User: How does a nanobody cover a greasy, mostly helical patch while satisfying the charges of both signs around it? The target is a DUF302 domain-containing protein from Rhodocyclales.

Target sequence: MEHRIESSQAQAEICFQFEAFAQRLGFTVLAVHDLGESMLRRGRAFDEAGVVYSLVSWPVVDVLLEHDPALVSCLPWRFAVYTRAGVSWLSFQPLQVPADTPPRLQGLLATVEEKLLQLADGLR

Starting nanobody: QVQLAETGGGLVQPGGARTLSCAASESLDGLIFMGWYRQAPGKPRELVAEIEGDGTKTYGDSLKGRFTISRDNAANTVNLQMNNLAPEDTALYYCNALLDRDGKFYLYWGQGTQVTVSS

Folding the sequences together gives this model.
């Protein structure tokens, strides 16, 4: 289930803080995709901001890939920071894994989802 | 900073029994799961048994019924009772633990202990 959370902070302020807040919860930012800026560089008038962070928790990645290396295709987590009608939003989805993934790993992934909610809450 | 130490490996005859022990160097506050994996030469490492912080146990598919995992919280120890051992159980046995502590996940592995089943 996708989570969408409104923030009272300006989108630029959220992005300024993002990596520090993610690191406190044990996430590493692997990549930042500024799609809003990319739209402007393509010559498109675009009045919204749209940034996507690629995140991992390395201990969780280690556990998942120990179970099945094919789970690499489900990684990384994505966390978006964007505007809609001038209002800042935070969104992410739980990691999508095969249905036959063991319940203990699905439980672990539910805990990661809770940490992503805490990240969003700290940035709202 | 958490260190895991496996003991109890060695040579055992077919049909025999052995208990492996994994001791943590400090308290396992925030434990998500702790357990045992094994790796035979030329084979991928596989789950043997695991116990979650709430006591829920999981066993590898082919190992159910012969192996029992238990946890001693006071001693920060996880034990693997192995019964009716066969040559195919010969492997290096590793302990691991995953913790959620101070908002972060930490994964620890032991060095491994060899179990050899030979007549």
């Amino acid at each position: 289930m996708e989570h969408r959370i409104e923030s009272s902070q300006a989108q630029a302020e959220i992005c300024f803080q993002f990596e520090a807040f993610a690191q406190r919860l044990g996430f590493t930012v692997l990549a930042v995709h500024d799609l809003g800026e990319s739209m402007l560089r393509r010559g498109r008038a675009f009045d919204e901001a749209g940034v996507v962070y690629s995140l991992v928790s390395w201990p969780v990645v280690d556990v998942l890939l120990e179970h099945d290396p094919a789970l690499v295709s489900c990684l990384p987590w994505r966390f978006a920071v964007y505007t809609r009608a001038g209002v800042s939003w935070l969104s992410f989805q739980p990691l999508q894994v095969p249905a036959d993934t063991p319940p203990r790993l699905q439980g672990l992934l539910a805990t990661v989802e809770e940490k992503l909610l805490q990240l969003a809450d700290g940035l709202r | 900073q958490v260190q895991l130490a496996e003991t109890g490996g060695g040579l055992v005859q077919p049909g025999g029994a052995r208990t492996l022990s994994c001791a943590a160097s400090e308290s396992l506050d925030g434990l998500i799961f702790m357990g045992w994996y094994r790796q035979a030469p030329g084979k991928p490492r596989e789950l043997v048994a695991e116990i979650e912080g709430d006591g829920t146990k999981t066993y590898g598919d082919s190992l159910k019924g012969r192996f029992t995992i238990s946890r001693d919280n006071a001693a920060n120890t996880v034990n693997l009772q192995m019964n009716n051992l066969a040559p195919e159980d010969t492997a290096l046995y590793y302990c691991n633990a995953l913790l959620d502590r101070d908002g972060k996940f930490y994964l620890y592995w032991g060095q491994g202990t060899q179990v050899t089943v030979s007549s």

Advisor: Nonpolar side chains generally gain from burial, while buried charges need partners. Every structure and binding outcome here is computed, not measured. With each chain numbered sequentially, the binder's CDR3 loop starts with Leu98, Phe105 and Leu107 on a patch that includes target Pro59, Val63 and Leu108. Binder Arg45, Glu50 and Asp100 form salt bridges with target Glu66, Arg104 and Lys115, respectively. Each trial modifies the best design so far, the incumbent.

User: What do Asp100Ala, Gly103Tyr and Lys104Ile do in CDR3?

Advisor: They are predicted to impair binding severely. Originally, Asp100 and the Gly103 backbone engage target Lys115, while Lys104 rests against target Arg24 and Gly26. Alanine cannot keep the salt bridge, but the variant has no reliable pose, and no single swap can be blamed.

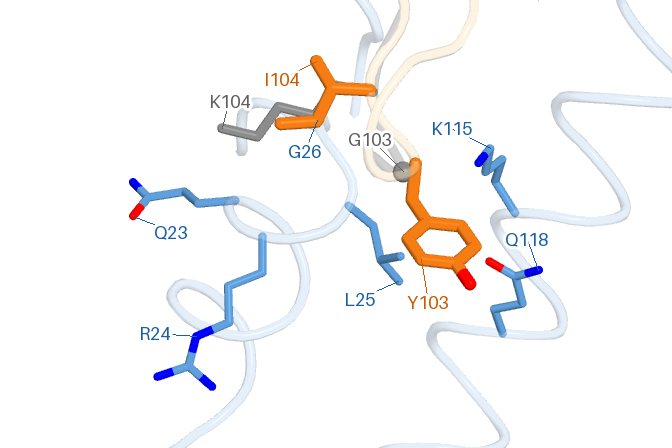
Lys104Ile and Gly103Tyr, old side chains gray and new ones orange, with target Arg24, Gly26 and Lys115 in blue. Only one of the repeated predictions is pictured each time, with dashes for its possible hydrogen bonds; the description keeps to bonds found in a majority of the models.

User: What about Glu52Asp in CDR2, with Leu98Ile and Phe105Leu?

Advisor: The combination is predicted to be neutral, so the incumbent stays. Position 52 loses a marginal touch on target Arg104, and Ile98 keeps target Leu108 but not Val63. Phe105 spans target Pro59, Val60, Leu108, Thr111, Val112 and Lys115, whereas leucine reaches only Thr111 and Lys115. Binder Phe33 gains target Leu108, which may compensate.

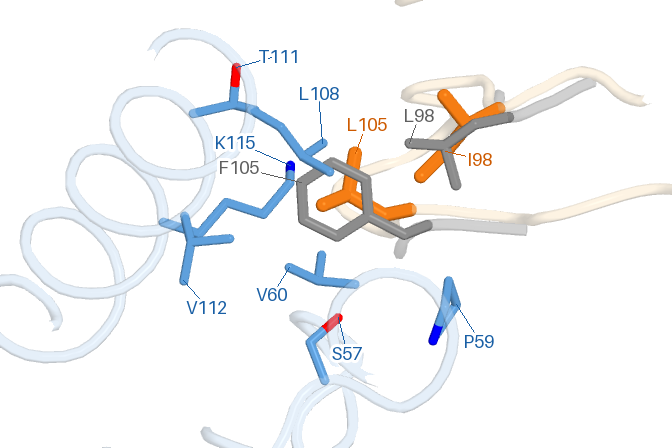
Phe105Leu and Leu98Ile with target Pro59, Leu108, Thr111 and Lys115.

User: And Asp100Glu, Gly103Phe and Tyr106Leu?

Advisor: This variant ranks worse. Glu100 keeps the bridge to target Lys115, Phe103 keeps the backbone hydrogen bond and adds target Leu25, and position 106 still grazes target Pro59. These contacts do not explain the decline.

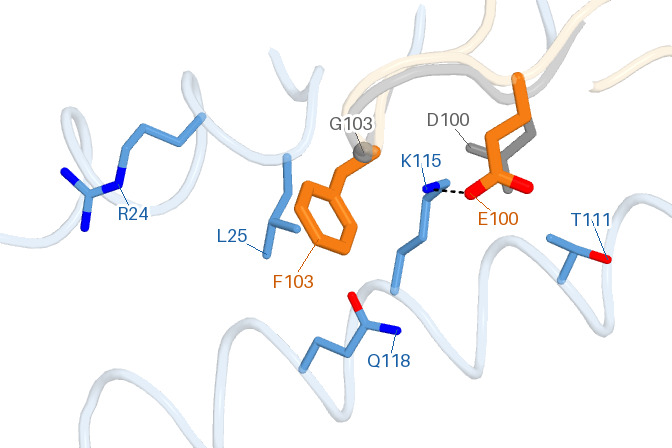
Gly103Phe and Asp100Glu with target Leu25 and Lys115.

User: How do Phe33His, Phe105Lys and Tyr106Phe fare?

Advisor: A much weaker binder is expected. Phe33, in CDR1, originally covers target Val63, but the variant cannot be placed confidently. Putting lysine's charge on the nonpolar patch under Phe105 is one plausible cost.

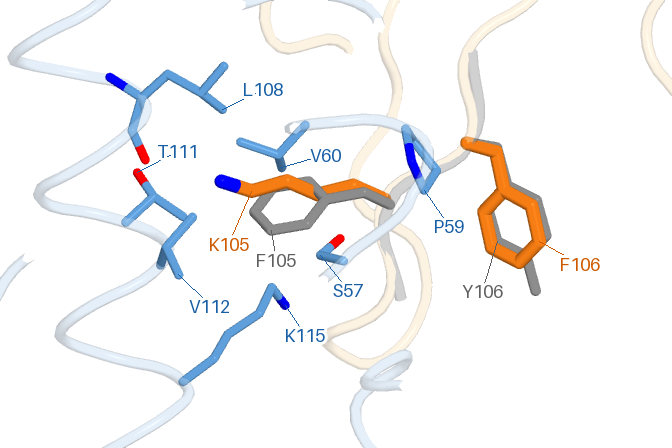
Phe105Lys and Tyr106Phe laid onto the incumbent's pose, with target Pro59, Val60 and Val112.

User: What does Phe33Tyr do alone?

Advisor: It is predicted to be deleterious. The ring still meets target Val63, but binder Trp109 loses target Glu66. The added hydroxyl may be awkward to accommodate, shifting the fit.

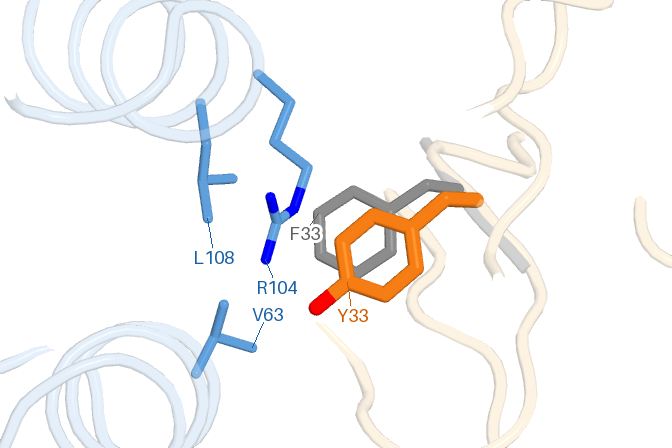
Phe33Tyr with target Val63, Arg104 and Leu108.

User: What about Phe33Val, Leu98Phe and Phe105Asn?

Advisor: They are predicted to destabilize the complex greatly. The original residues together cover target Val63, Leu108 and their neighbors, and no dependable pose emerges for the replacements. A small, polar asparagine probably suits that surface poorly, though the other swaps may contribute.

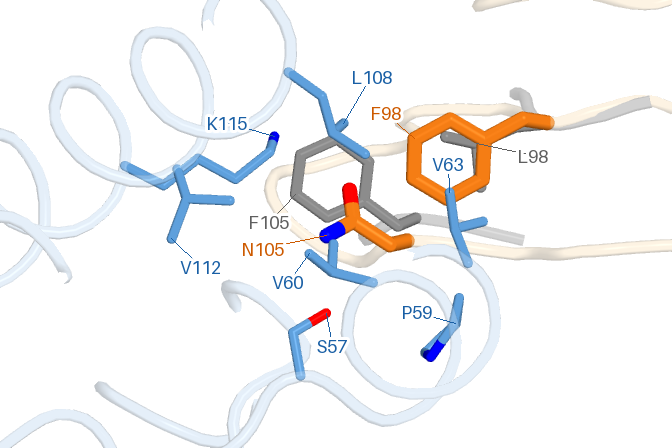
Phe105Asn and Leu98Phe laid onto the incumbent's pose, with target Val60, Val63 and Leu108.

User: And Thr58Asp, Asp100His and Lys104Glu?

Advisor: This trial ranks far worse. Thr58, in CDR2, only brushes target Arg104 to begin with. Histidine removes the acidic partner of target Lys115, and glutamate reverses the charge beside target Arg24. The missing bridge is a reasonable suspect, but the new geometry is uncertain.

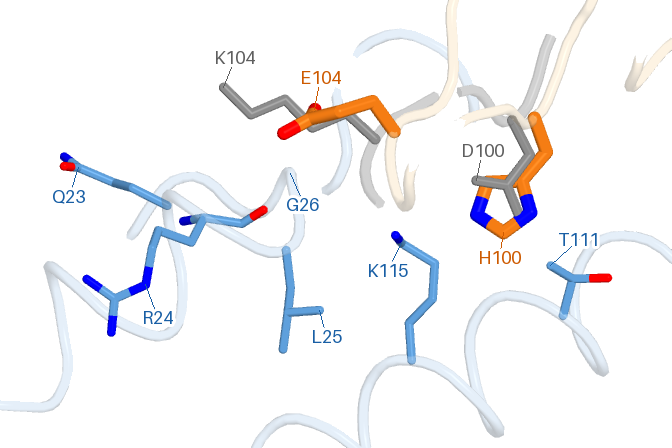
Lys104Glu and Asp100His with target Arg24, Gly26 and Lys115.

User: What happens with Leu107Ser?

Advisor: That swap alone is predicted to impair binding severely. Leu107 lies against target Pro59, Asp62 and Val63, and with serine there is no trustworthy pose. The likely reason is that a short, polar side chain cannot replace leucine's hydrophobic cover.

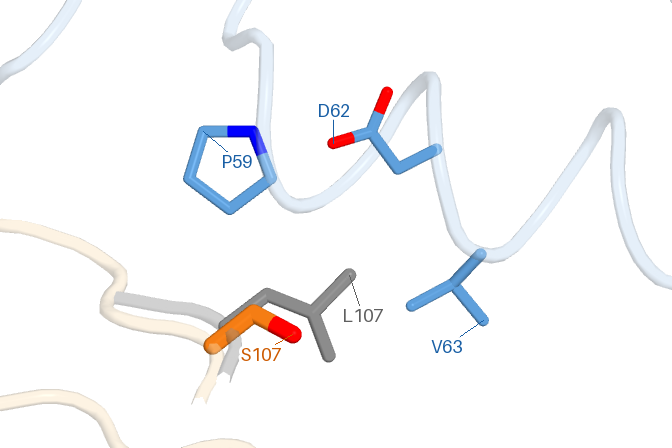
Leu107Ser with target Pro59, Asp62 and Val63.

User: How about Glu50Trp in CDR2?

Advisor: It is expected to give a weaker binder. Tryptophan keeps contact with target Arg104 and reaches Val63, but forfeits the salt bridge. The added surface apparently does not repay the lost charge pairing.

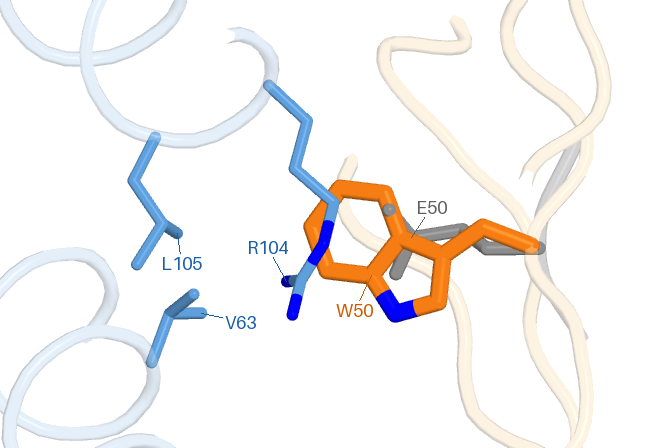
Glu50Trp with target Val63 and Arg104.

User: And Asp100Ser?

Advisor: It is predicted to be strongly deleterious. The salt bridge to target Lys115 dwindles to a glancing contact, and binder Trp109 leaves target Glu66. This isolates position 100 and suggests that a neutral hydroxyl cannot stand in for its carboxylate.

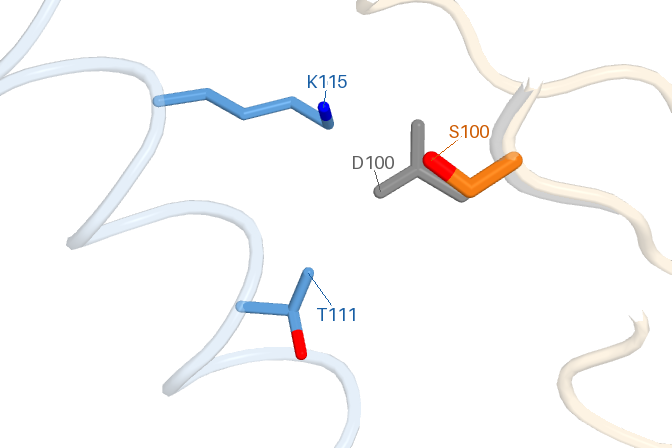
Asp100Ser with target Thr111 and Lys115.

User: What do Leu98Phe, Gly103Asp and Lys104Gln do?

Advisor: Together they rank worse. Phe98 adds target Pro59 and Val60, Asp103 meets target Leu25, and Gln104 hydrogen-bonds to the backbone of target Gln23 and Arg24. However, position 103 loses its backbone bond to target Lys115, and binder Leu107 loses Pro59. Those losses may outweigh the gains.

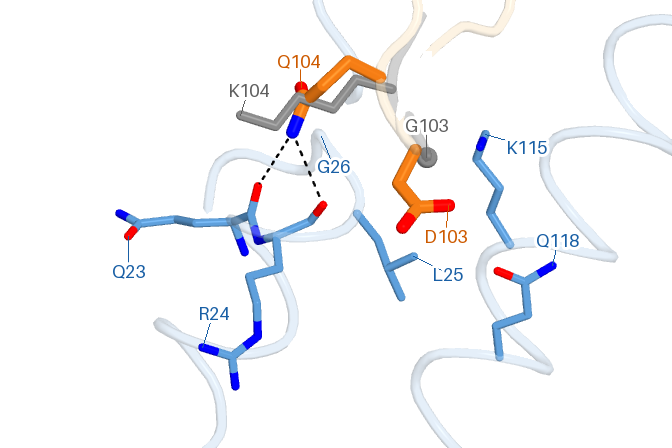
Lys104Gln and Gly103Asp with target Gln23, Arg24, Leu25 and Lys115.

User: What about Gly103Ser, Lys104Arg and Tyr106Trp?

Advisor: These swaps are predicted to improve binding, and all enter the incumbent. Ser103 preserves the backbone bond to target Lys115, binder Arg104 touches target Gly26 but no longer Arg24, and Trp106 skims target Pro59 as tyrosine does. The contacts offer no clear cause for the gain.

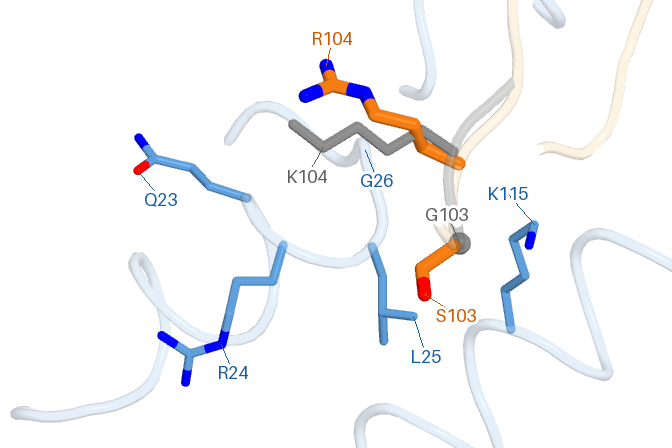
Lys104Arg and Gly103Ser with target Arg24, Gly26 and Lys115.

User: On that background, how do Thr58Ser, Phe105Leu and Trp106Tyr fare?

Advisor: They are predicted to destabilize the complex. Positions 58 and 106 remain peripheral, but Leu105 holds only target Lys115, and binder Leu98 loses target Val63. Thinner hydrophobic coverage may be responsible, even though binder Arg104 picks up target Arg24.

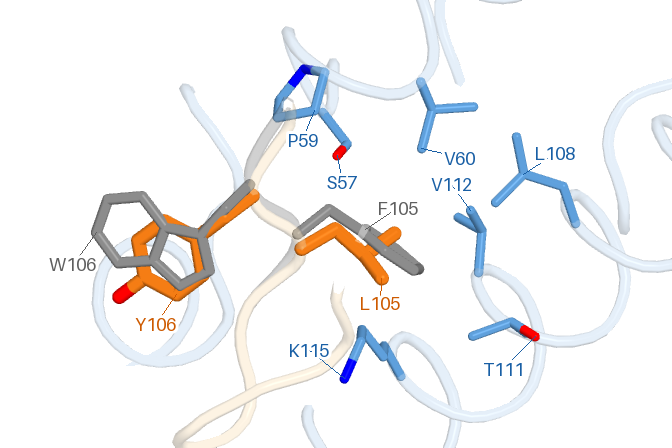
Phe105Leu and Trp106Tyr with target Pro59, Val60 and Lys115.

User: And Phe33Asn, Thr58Asn and Leu107Met?

Advisor: This variant is expected to be a far weaker binder. In the incumbent, Phe33 covers target Val63 and Leu108, and Leu107 also meets Val63. Polarity at 33 or a different shape at 107 could disrupt that packing, but there is no credible pose to inspect.

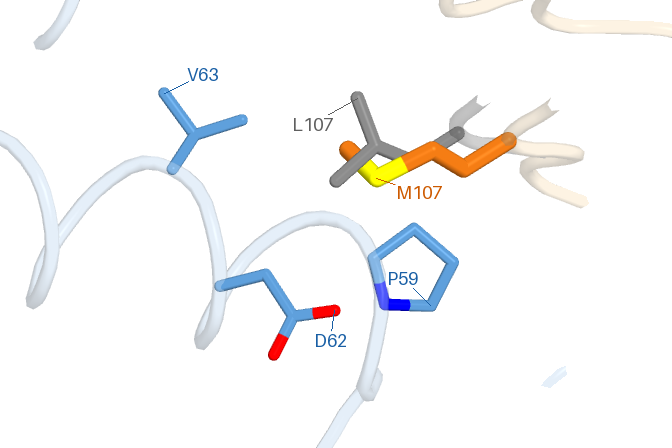
Leu107Met with target Pro59, Asp62 and Val63.

User: What about Leu98Ile, Ser103Gly and Arg104Lys?

Advisor: The set ranks far worse. Restoring glycine and lysine keeps the contacts with target Lys115 and Gly26, while Ile98 holds target Leu108 and loses Val63. Isoleucine also appears in the earlier neutral trial, so that loss alone hardly explains so large a drop.

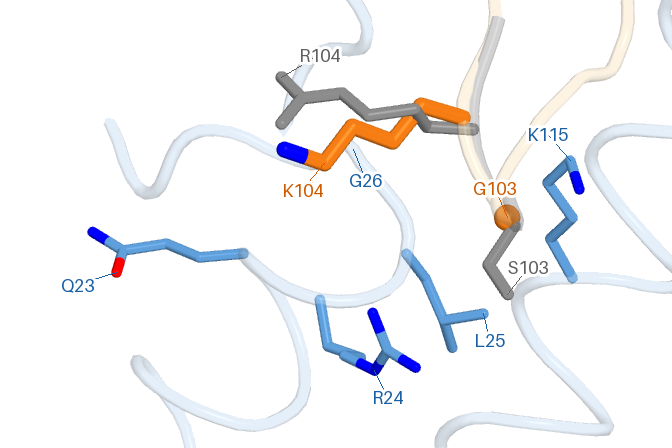
Arg104Lys and Ser103Gly with target Gly26 and Lys115.

User: How do Ser103Leu, Arg104Leu and Phe105Leu do?

Advisor: They are predicted to be highly deleterious. Leu103 keeps the backbone bond to target Lys115 and joins Leu104 against target Leu25, but the Gly26 contact disappears. Binder Leu105 retains only target Pro59 and Lys115, and Leu98 loses target Val63. Extra grease at the rim seems a poor trade for central packing.

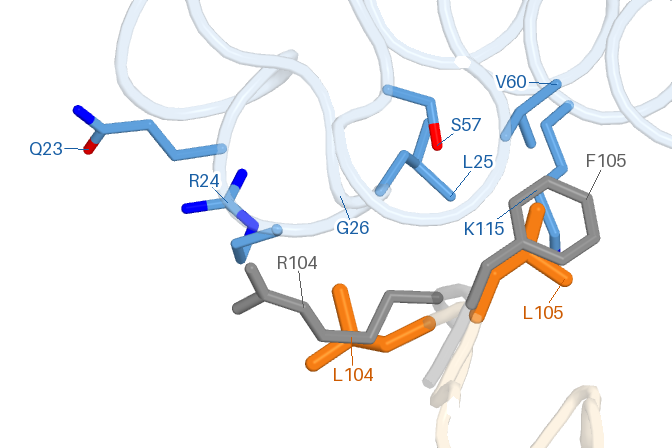
Phe105Leu and Arg104Leu with target Leu25, Gly26 and Lys115.

User: What about Thr58Ser, Leu98Met and Phe105Leu?

Advisor: This combination is predicted to stabilize the complex and becomes the incumbent. Met98 trades target Val63 for Pro59 while keeping Leu108, and Leu105 touches only target Thr111. Ser58 stays marginal, while framework Leu47 takes over packing against target Arg104 from Glu50. Binder Phe33 loses target Val63, and Leu107 loses target Asp62.

The same swaps at 58 and 105 rank worse alongside Trp106Tyr, so context matters. Flexible methionine may help the smaller Leu105 fit, though keeping Trp106 could also count.

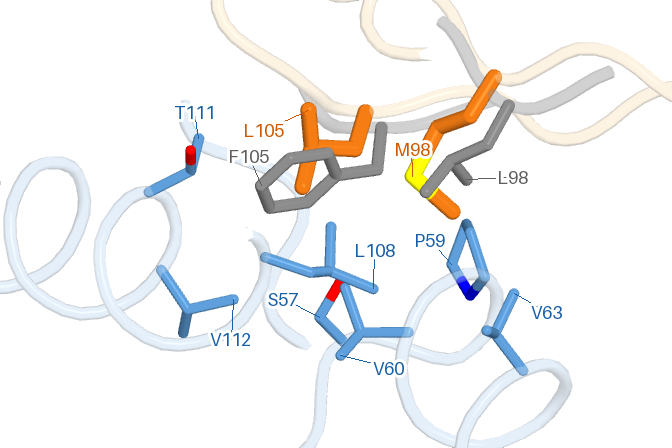
Phe105Leu and Leu98Met with target Pro59, Val63, Leu108 and Thr111.

User: And Leu99Val in CDR3?

Advisor: A stronger binder is expected, and the swap is kept. Neither side chain makes a lasting contact with the target, and neighboring Met98 loses target Leu108, so contacts do not explain the gain. Beta-branched valine might favor a useful loop shape.

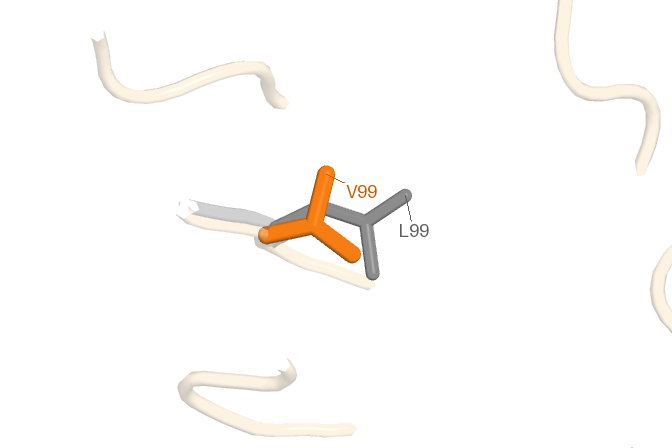
Leu99Val, with no target residue close enough to be drawn.

User: Which design comes out best, and what does this target want?

Advisor: The current incumbent ranks far better than the start and has a confidently modelled interface. It carries Thr58Ser, Leu98Met, Leu99Val, Gly103Ser, Lys104Arg, Phe105Leu and Tyr106Trp.

Final nanobody: QVQLAETGGGLVQPGGARTLSCAASESLDGLIFMGWYRQAPGKPRELVAEIEGDGTKSYGDSLKGRFTISRDNAANTVNLQMNNLAPEDTALYYCNAMVDRDSRLWLYWGQGTQVTVSS

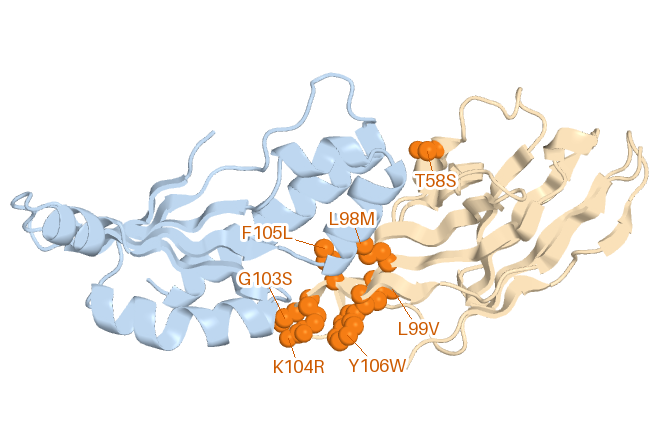
The whole final complex, with the target pale blue, the binder pale orange and side chains that differ from the start as orange spheres.

The predictions favor matched charges around a nonpolar center. Binder Asp100 pairs with target Lys115 and Glu50 with target Arg104, and single swaps support keeping both acids. Framework Tyr37 and Arg45 meet target Glu66, though neither is varied.

In the center, they favor Leu107 against target Pro59 and Val63, phenylalanine at 33, and hydrophobic residues that fit together at 98 and 105, best seen as methionine and leucine, with valine at 99. At the rim, Ser103, Arg104 and Trp106 are favored as a group. Ser103 keeps its backbone bond to target Lys115, and binder Arg104 now hydrogen-bonds to the backbone of target Gln23.

They disfavor removing those acids, serine at 107 and tyrosine at 33. Combinations that put polar residues at 33 or 105, or bulky ones at 103, also rank worse, and added contact alone is no assurance of better predicted binding.